# A minibinder against a bacterial carbohydrate-binding domain protein

The starting design is a 79-residue minibinder that rests a strand, a loop and a helix against a carbohydrate-binding domain-containing protein from Gammaproteobacteria. Every structure and outcome here is a computed view of the interface, with nothing measured at the bench.

Target sequence: MHIFEGIKSFGALYHDNEPQPLPSRPWIVDFSILQKPFVGMEPGNISEFEPAPDWSRWWLGDTSSNPKNTLNWVVLKDTIRRLYICDRMILVRVSWQDLFDAGYVDGIKLVIDGKTFKCRLMSGGSDFHLDNDGLSGGHPADNEWDRFVSGREKIKGLPSLTSIDKTGVLSDEVLQSPHNQFWNWVGAVSWTSTPYVNRDTARCCRGYQAGQFFYLNTYDHRHEDIGWRPILEELL

Starting binder: MSDVKLEEMELEEVGDNTLVRAKLVYDDGDYVYAYFIYDNKKRGLKITHVEDADGEEIPINEVLQLPSILKQVLRVLRS

Folding the sequences together gives this model.
């Protein structure tokens, strides 16, 4: 049983010693001002690992003096650990393999503001809940995405998925839903840790079309619509 | 690794909806047709089904880069 301890703001993503802005992804569409097609989800309103993928230039680090760079974390605690789940992706055009090579899939120790964390990906299941149906969610359903984001584990203070969040319809209504405003899953998929069970080159990712959406991409895929949503783990 | 590109779109207005057929072409020259419904009032886009070149339905989850394709289709529709 996890207890929600609120949102904490700390740390920043750094590129070449520069703290990056808190991402405004996922997708934002403003129908009231568009004269031409504008999806509202512009490439590059979130940091991009390509075209020069190089972990020596990118890291999670200490809280910056500018609050516009500070990351937000959903804090969940059980009896043995506190989890800090980033409320959005912080880097896109990064592959699952890139993250694995840096130690960010299985977990690597890092220090933020003098405190040590294990930084890893959230688990997201290894298969579709129902065959070939991404809207059915992930399997086994006890993965962290289905438990915490999709709300399979009932935790006081976390939003529930509502019908608008589940449909697979991309609209301004779903973008503004309380669930998406909390988890920022519209418009891009988040890599998750557990490999797909039925194909060696496939990796699992979650979000974009619906809060519970389960999707696949290859381990080396880099694209503006898929990225890194870190989770920090603190042993109590 | 296969990429997929949006090559053509055909649009048809039906009531409050725009029906979309998009040709998606893979790196090896194979292609599929993906079908979407756009609700003009709610301005929301959903993929409904996918057919191979022979007209046989294939699973939507076999479409590579679906997030990018949905974004591209939506960009055209909101012109």
């Amino acid at each position: 049983m996890h207890i929600f301890e609120g949102i904490k703001s700390f740390g920043a993503l750094y590129h070449d010693n520069e703290p990056q802005p808190l991402p405004s992804r996922p997708w934002i569409v403003d129908f009231s001002i568009l004269q031409k097609p504008f999806v509202g989800m512009e490439p590059g309103n979130i940091s991009e690992f390509e075209p020069a993928p190089d972990w020596s230039r990118w890291w999670l680090g200490d809280t910056s003096s500018n609050p516009k760079n500070t990351l937000n974390w959903v804090v969940l605690k059980d009896t043995i650990r506190r989890l800090y789940i980033c409320d959005r992706m912080i880097l896109v055009r990064v592959s699952w393999q890139d993250l694995f090579d840096a130690g960010y899939v299985d977990g690597i120790k890092l220090v933020i503001d003098g405190k040590t964390f294990k930084c890893r990906l959230m688990s997201g299941g290894s298969d579709f809940h129902l065959d070939n149906d991404g809207l059915s969610g992930g399997h086994p359903a006890d993965n962290e995405w289905d438990r915490f984001v999709s709300g399979r584990e009932k935790i006081k203070g976390l939003p529930s998925l509502t019908s608008i969040d589940k449909t697979g319809v991309l609209s301004d209504e779903v973008l503004q839903s309380p669930h998406n405003q909390f988890w920022n899953w519209v418009g891009a998929v988040s890599w998750t840790s557990t490999p797909y069970v039925n194909r060696d080159t496939a990796r699992c990712c979650r979000g974009y079309q619906a809060g519970q959406f389960f999707y696949l991409n290859t381990y080396d895929h880099r694209h503006e619509d898929i990225g890194w949503r870190p989770i920090l783990e603190e042993l109590l | 690794m296969s990429d997929v590109k949006l090559e053509e779109m055909e649009l048809e207005e039906v009531g409050d909806n725009t029906l979309v057929r998009a040709k998606l072409v893979y790196d090896d020259g194979d292609y599929v047709y993906a079908y979407f419904i756009y609700d003009n009032k709610k301005r929301g886009l959903k993929i409904t089904h996918v057919e191979d070149a022979d007209g046989e339905e294939i699973p939507i989850n076999e479409v590579l880069q679906l997030p990018s394709i949905l974004k591209q289709v939506l960009r055209v529709l909101r012109s």

On the binder's fourth strand, Leu45 pairs backbones with target Leu170, and Lys46 hydrogen-bonds to the backbone of target Thr167. The following loop runs past target Phe128 and Asn132 and offers backbone hydrogen bonds to target Tyr215. In the binder's helix, Pro67 nestles against target Tyr208, Tyr215 and Asp225, while Lys71 and Arg78 form salt bridges farther along. All swaps are in the binder.

## The helix and its neighbouring loop and strand

Incorporating K71F+R78K is predicted to reduce affinity sharply. Binder Lys71 originally pairs with target Asp225, and binder Arg78 with target Asp172. Phenylalanine removes the first charge, and lysine keeps the second but lacks arginine's broad hydrogen-bonding head. The variant cannot be placed reliably on the target, and either swap could be responsible.

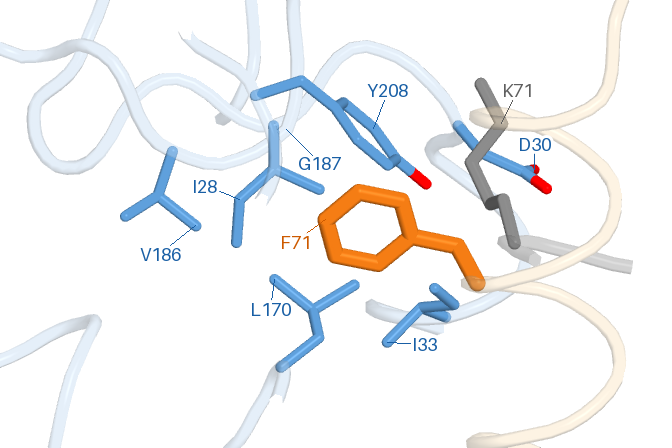
K71F near target Ile33, Leu170 and Tyr208, with the old side chain gray, the new one orange and target residues blue. Only one of the repeated predictions is pictured each time, with dashes for its possible hydrogen bonds; the description keeps to bonds found in a majority of the models.

The predicted grip of the L64P+L70N variant on the target tightens. Binder position 64 only grazes target Tyr215, before and after. Binder Asn70 stays against target Leu170 and Tyr208, as leucine does, and adds a hydrogen bond to that tyrosine, suggesting that this spot suits a polar group. Binder Gln65 also gains a hydrogen bond to target His223. The swaps are not separated here, and both carry forward.

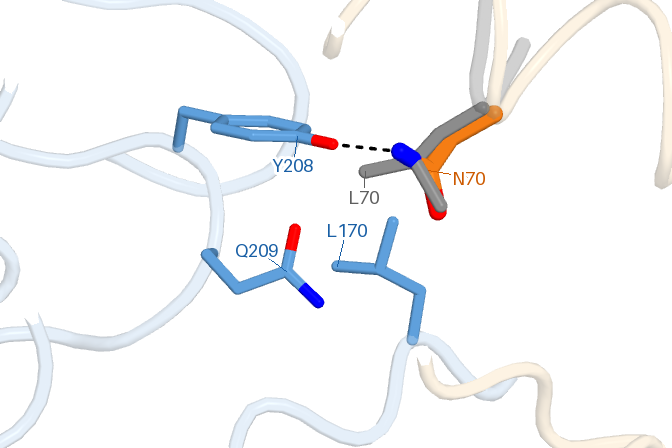
L70N beside target Leu170, Tyr208 and Gln209.

L24F+L66F: a worse binder than the best design so far, by prediction. Binder position 24 makes no lasting target contact in either form. Binder Phe66 spreads across target Tyr208, Gln209, Phe213 and Tyr215, but loses leucine's backbone hydrogen bond to Tyr208. The larger ring may shift the helix, or the other swap may disturb the fold.

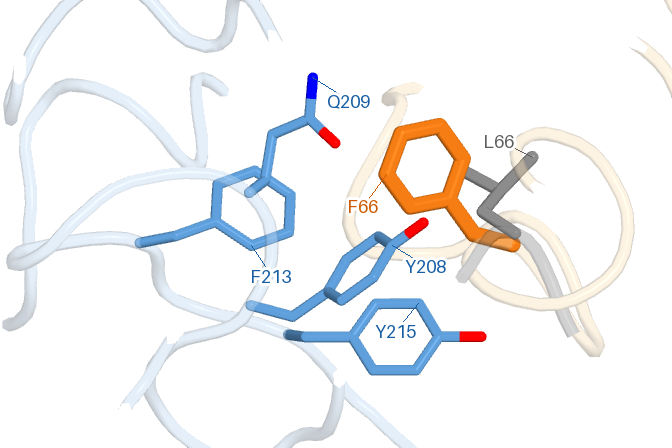
L66F among target Tyr208, Gln209, Phe213 and Tyr215.

K46H+P59L likely leaves modelled binding neither tighter nor looser than in the best design so far. Binder His46 still touches target Val169 but gives up lysine's hydrogen bond to target Thr167, while binder Leu59 meets target Asn132 as proline does. Elsewhere, binder Asn61 gains a backbone pairing with target Leu216. Gains and losses may roughly cancel, and neither swap is kept.

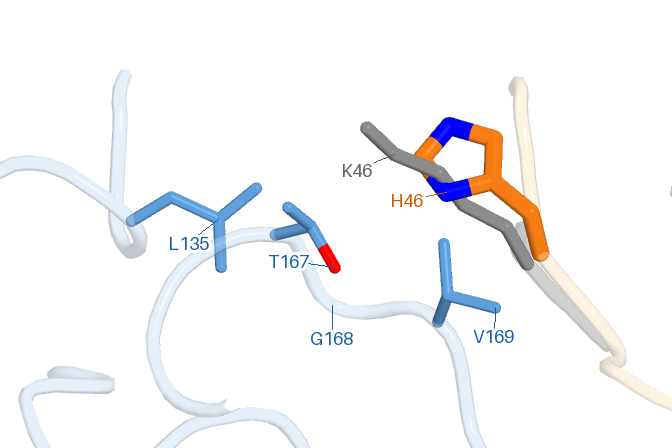
K46H near target Thr167, Gly168 and Val169.

Incorporating R43Y is expected to boost affinity. Binder Arg43, on the fourth strand, forms a salt bridge with target Asp172, whereas tyrosine merely brushes target Leu170 and Ser171, so local contacts do not explain the gain. The binder may settle differently: its Asp3 now hydrogen-bonds to target His223, and its Asn61 and Glu62 engage target Leu216, although its Gln65 and Ser68 lose hydrogen bonds. R43Y joins L64P+L70N in the best design so far.

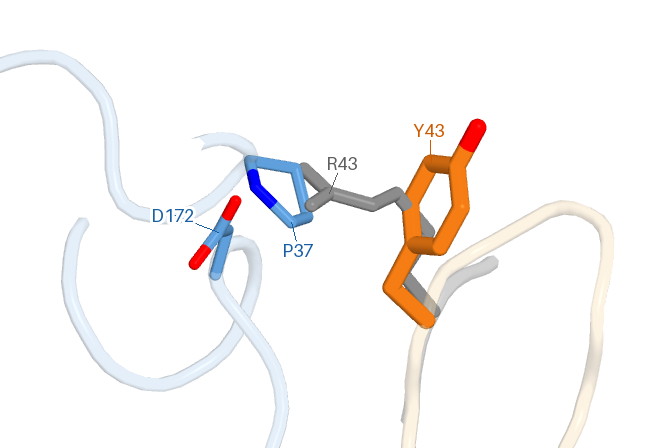
R43Y with target Pro37 and Asp172.

## The loop and the start of the helix

The modelled grip of the I60F variant loosens greatly. Binder Ile60 sits in the loop and only skims target Tyr215, and the phenylalanine version has no dependable placement. So light a contact explains little; perhaps the ring disrupts the loop's own shape.

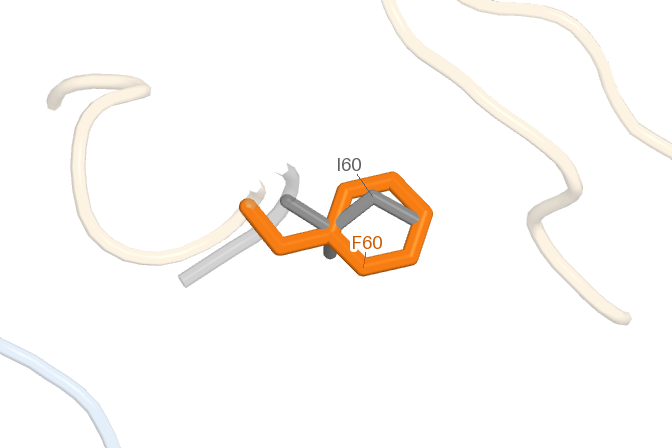
I60F laid onto the earlier design's pose, with no target residue near enough to draw.

E62Y+P67I: a far worse predicted binder. Binder Glu62 makes a salt bridge with target Arg199, which neutral tyrosine cannot reproduce. Binder Pro67 fits against target Tyr208, Tyr215 and Asp225, where isoleucine would bring a bulkier, branched shape. The variant's position is uncertain, and the cost cannot be divided between the swaps.

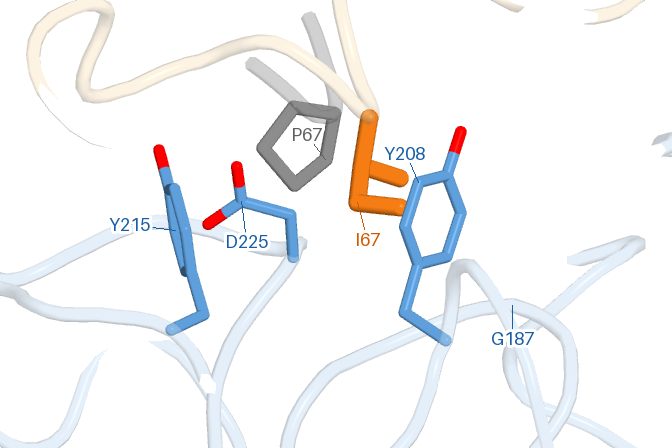
P67I laid onto the earlier design's pose, beside target Tyr208, Tyr215 and Asp225.

E57S+P67L likely makes the modelled binder much looser than the best design so far. Binder loop position 57 has no persistent target contact with either side chain. Binder Leu67 still reaches target Tyr208 and Asp225 but loses target Tyr215, and the bond from binder Asp3 to target His223 disappears. This points toward the loss of proline, without isolating it.

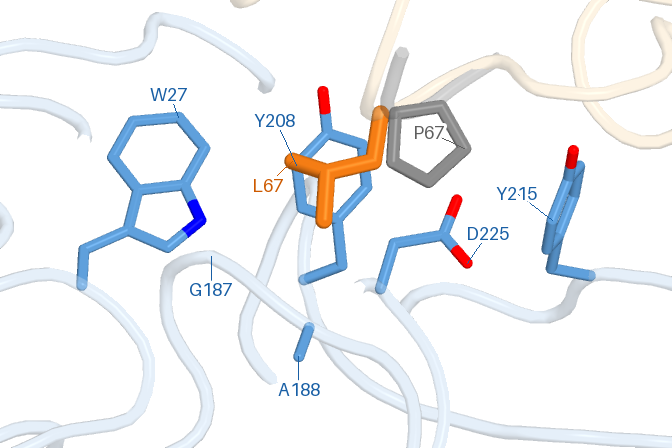
P67L with target Trp27, Tyr208, Tyr215 and Asp225.

## Along the helix face

Incorporating I47Y+R75K is predicted to reduce affinity substantially. Binder Ile47, on the fourth strand, lightly touches target Gln209, and binder Arg75 lies against target Ile33. No trustworthy arrangement emerges for the variant. Since lysine preserves the charge, the cause may be added bulk on the strand or the loss of arginine's shape.

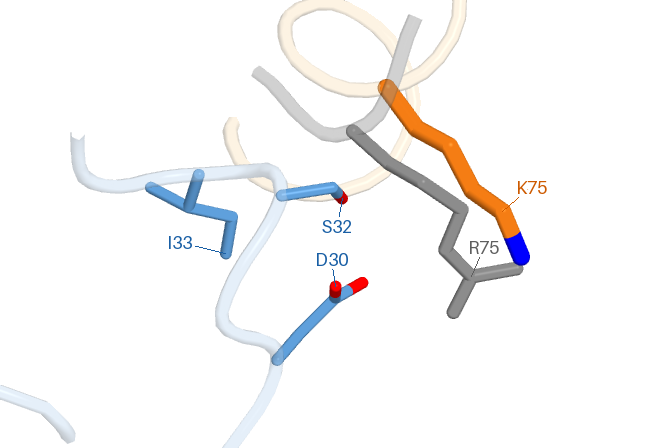
R75K near target Asp30, Ser32 and Ile33.

The computed grip of the L66F+R78K variant loosens markedly. Beforehand, binder Leu66 rests on target Phe213 and Tyr215, and binder Arg78 touches target Phe38 while pairing with target Asp172. The new contacts are too uncertain to read. Each swap has already appeared in another weaker variant, which casts suspicion on both.

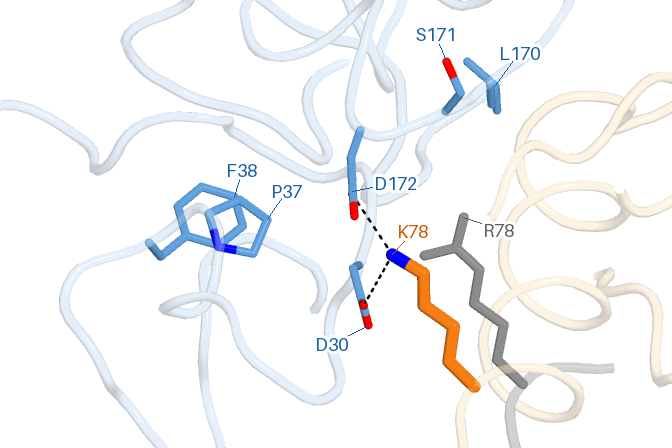
R78K near target Pro37, Phe38 and Asp172.

K5R+N70L: a much worse binder in the prediction. Binder position 5, on the first strand, has no stable contact either way. Binder Asn70 lies against target Leu170 and, in the best design so far, hydrogen-bonds to target Gln209; leucine makes only glancing contact there. This fits a preference for a polar side chain at 70, although K5R may contribute.

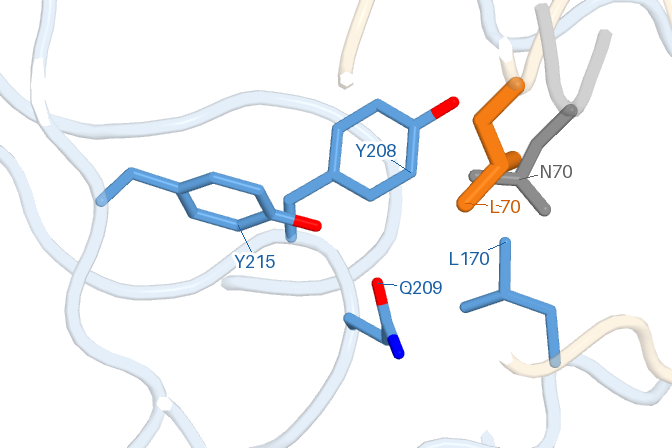
N70L beside target Leu170, Tyr208, Gln209 and Tyr215.

P67V+R78H is expected to make the binder far looser than the best design so far. Valine replaces the proline ring seated against target Tyr208 and Tyr215. Histidine, shorter than arginine and mostly neutral, is a poorer partner for target Asp172. Either could account for the result, and the modelled complex is too doubtful to distinguish them.

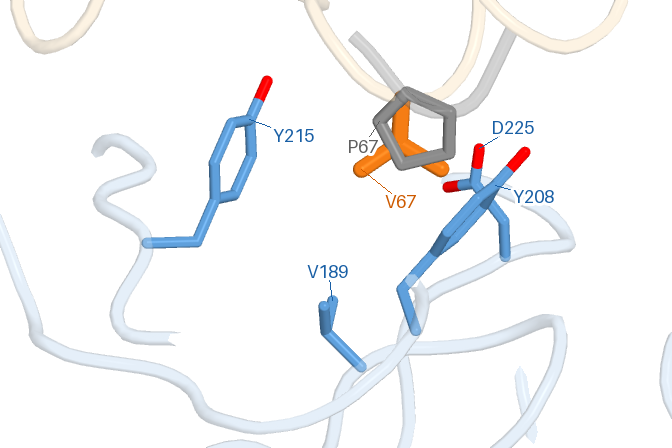
P67V with target Val189, Tyr208, Tyr215 and Asp225.

## Polar contacts around the site

Incorporating D3L is predicted to reduce affinity steeply. Binder Asp3, near the amino terminus, hydrogen-bonds to target His223, which a leucine side chain cannot do, and the variant finds no convincing seat. Earlier designs dock without that bond, however, so trading a charged group for a greasy one may matter beyond this contact.

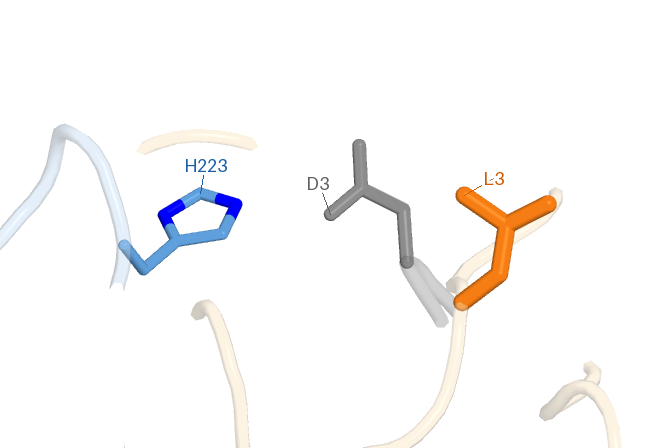
D3L beside target His223.

The predicted grip of the N61H+N70D variant neither tightens nor loosens appreciably. Binder His61 keeps the backbone pairing with target Leu216 and touches more surface, including target Asn132. Binder Asp70 hydrogen-bonds to target Tyr208 in place of target Gln209, consistent with a small polar residue suiting that spot. The added contacts bring no clear benefit, and the pair is not carried forward.

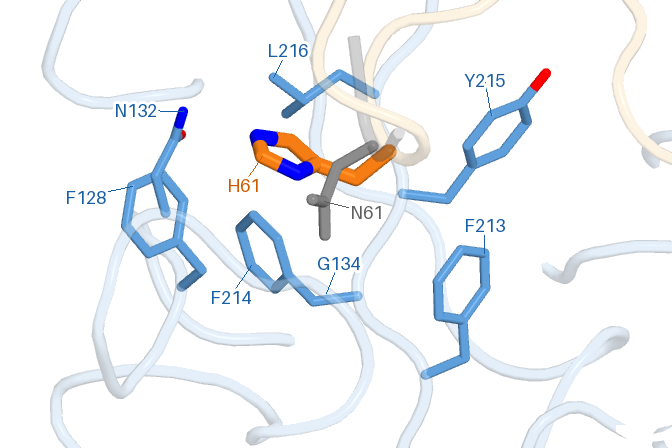
N61H among target Phe128, Asn132, Tyr215 and Leu216.

## From the fourth strand to the target's tyrosines

K46S+I60V: a far worse binder, as computed. Binder Lys46 stretches along target Gly168 and Val169 to the backbone of target Thr167, probably beyond serine's reach. Valine trims binder Ile60, which has only a faint contact with target Tyr215. The variant cannot be positioned with confidence. The earlier His46 variant loses the same hydrogen bond without clear cost, so reduced bulk at either position is a plausible cause.

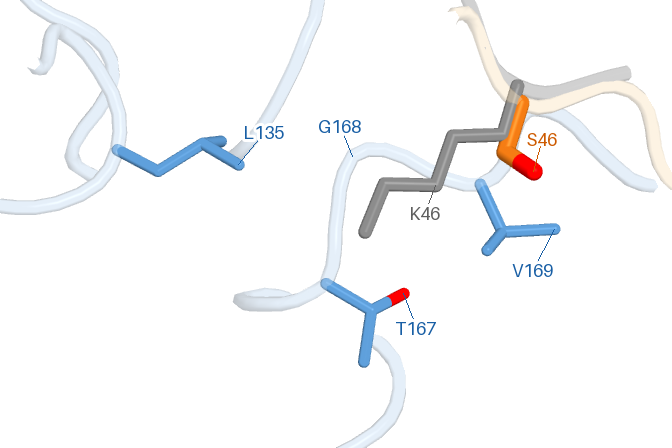
K46S near target Leu135, Thr167, Gly168 and Val169.

P67A likely makes the modelled binder much looser than the best design so far. Alanine removes the ring that meets target Tyr208, Tyr215 and Asp225, and no reliable complex results. This swap isolates binder position 67. Together with the isoleucine, leucine and valine variants, it suggests that proline's compact shape and constrained backbone suit the start of this helix.

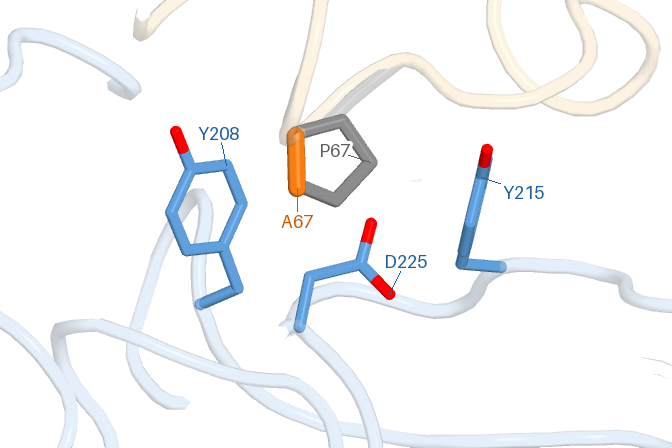
P67A laid onto the earlier design's pose, beside target Tyr208, Tyr215 and Asp225.

Incorporating L45F+P64F is expected to reduce affinity heavily. Binder Phe45 retains the backbone pairing with target Leu170, and binder Phe64 reaches target His221, whereas proline just brushes target Tyr215. In the binder's helix, Leu74 gains contact with target Ile33, but Arg78 loses its salt bridge to target Asp172. The larger rings may nudge the binder out of its earlier seating.

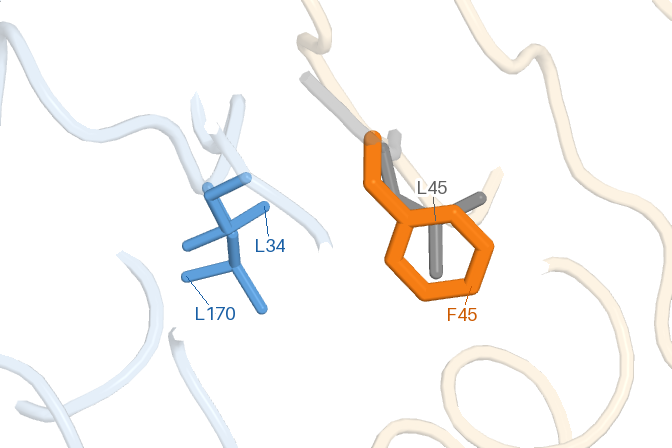
L45F with target Leu34 and Leu170.

The predicted grip of the N61G+Q65L variant tightens greatly. Binder Gly61 sheds asparagine's contacts with target Phe128, Gly134 and Tyr215 but keeps the backbone pairing with target Leu216. Binder Leu65 retains the backbone hydrogen bond to target Tyr215 and now leans on target His223, which loses its bond to binder Asp3. Binder Ile60 also comes to rest on target Phe213. Glycine may let the loop settle while leucine supplies a nonpolar contact, but neither earns the credit alone. Both are kept.

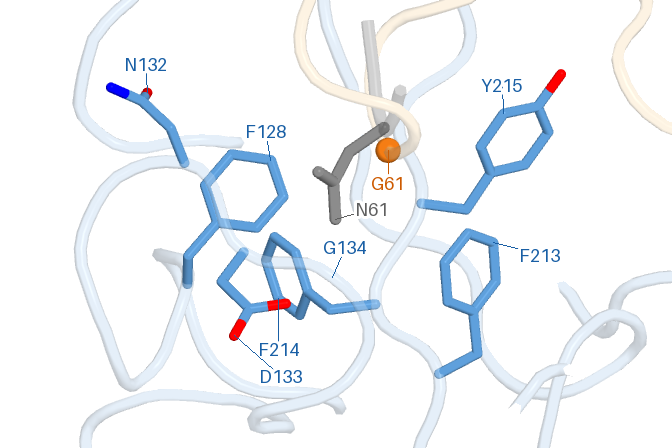
N61G near target Phe128, Asn132, Gly134 and Tyr215.

## The whole interface

The best design overall carries R43Y+N61G+L64P+Q65L+L70N. It is predicted to bind far better than the start, and its interface is modelled with confidence.

Final binder: MSDVKLEEMELEEVGDNTLVRAKLVYDDGDYVYAYFIYDNKKYGLKITHVEDADGEEIPIGEVPLLPSINKQVLRVLRS

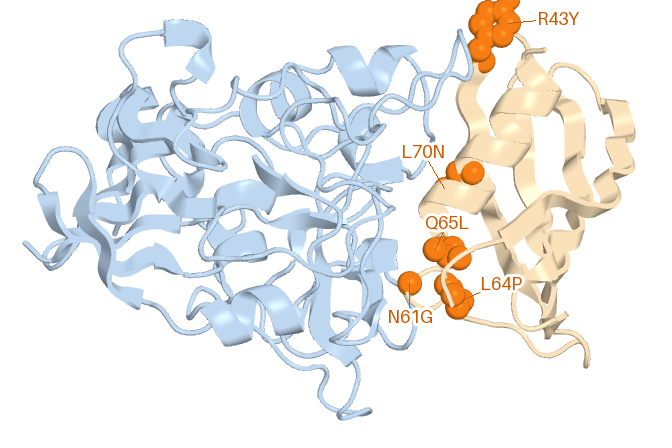
The final complex, with the target pale blue, the binder pale orange and side chains that differ from the start as orange spheres.

The predictions favor a binder that lays its backbone against target Leu170, Tyr215 and Leu216, with proline at binder position 67 seated against target Tyr208 and Tyr215. Single swaps support that proline, tyrosine over arginine at 43, aspartate over leucine at 3 and isoleucine over phenylalanine at 60.

Paired swaps give less certain support to a small hydrogen-bonding residue at binder position 70 alongside Pro64, and to Gly61 together with Leu65. The favored binder also keeps Leu66 against target Phe213 and Tyr215, a side chain at 46 long enough to reach target Val169, and salt bridges from its Glu62, Lys71 and Arg78 to target Arg199, Glu224 and Asp172, respectively.

The predictions argue against replacing binder Pro67, and suggest caution in altering those charged residues or adding aromatic bulk at binder positions 45, 47, 60, 64 and 66. They appear to reward a well-seated backbone with matching polar partners more than extra side-chain contact.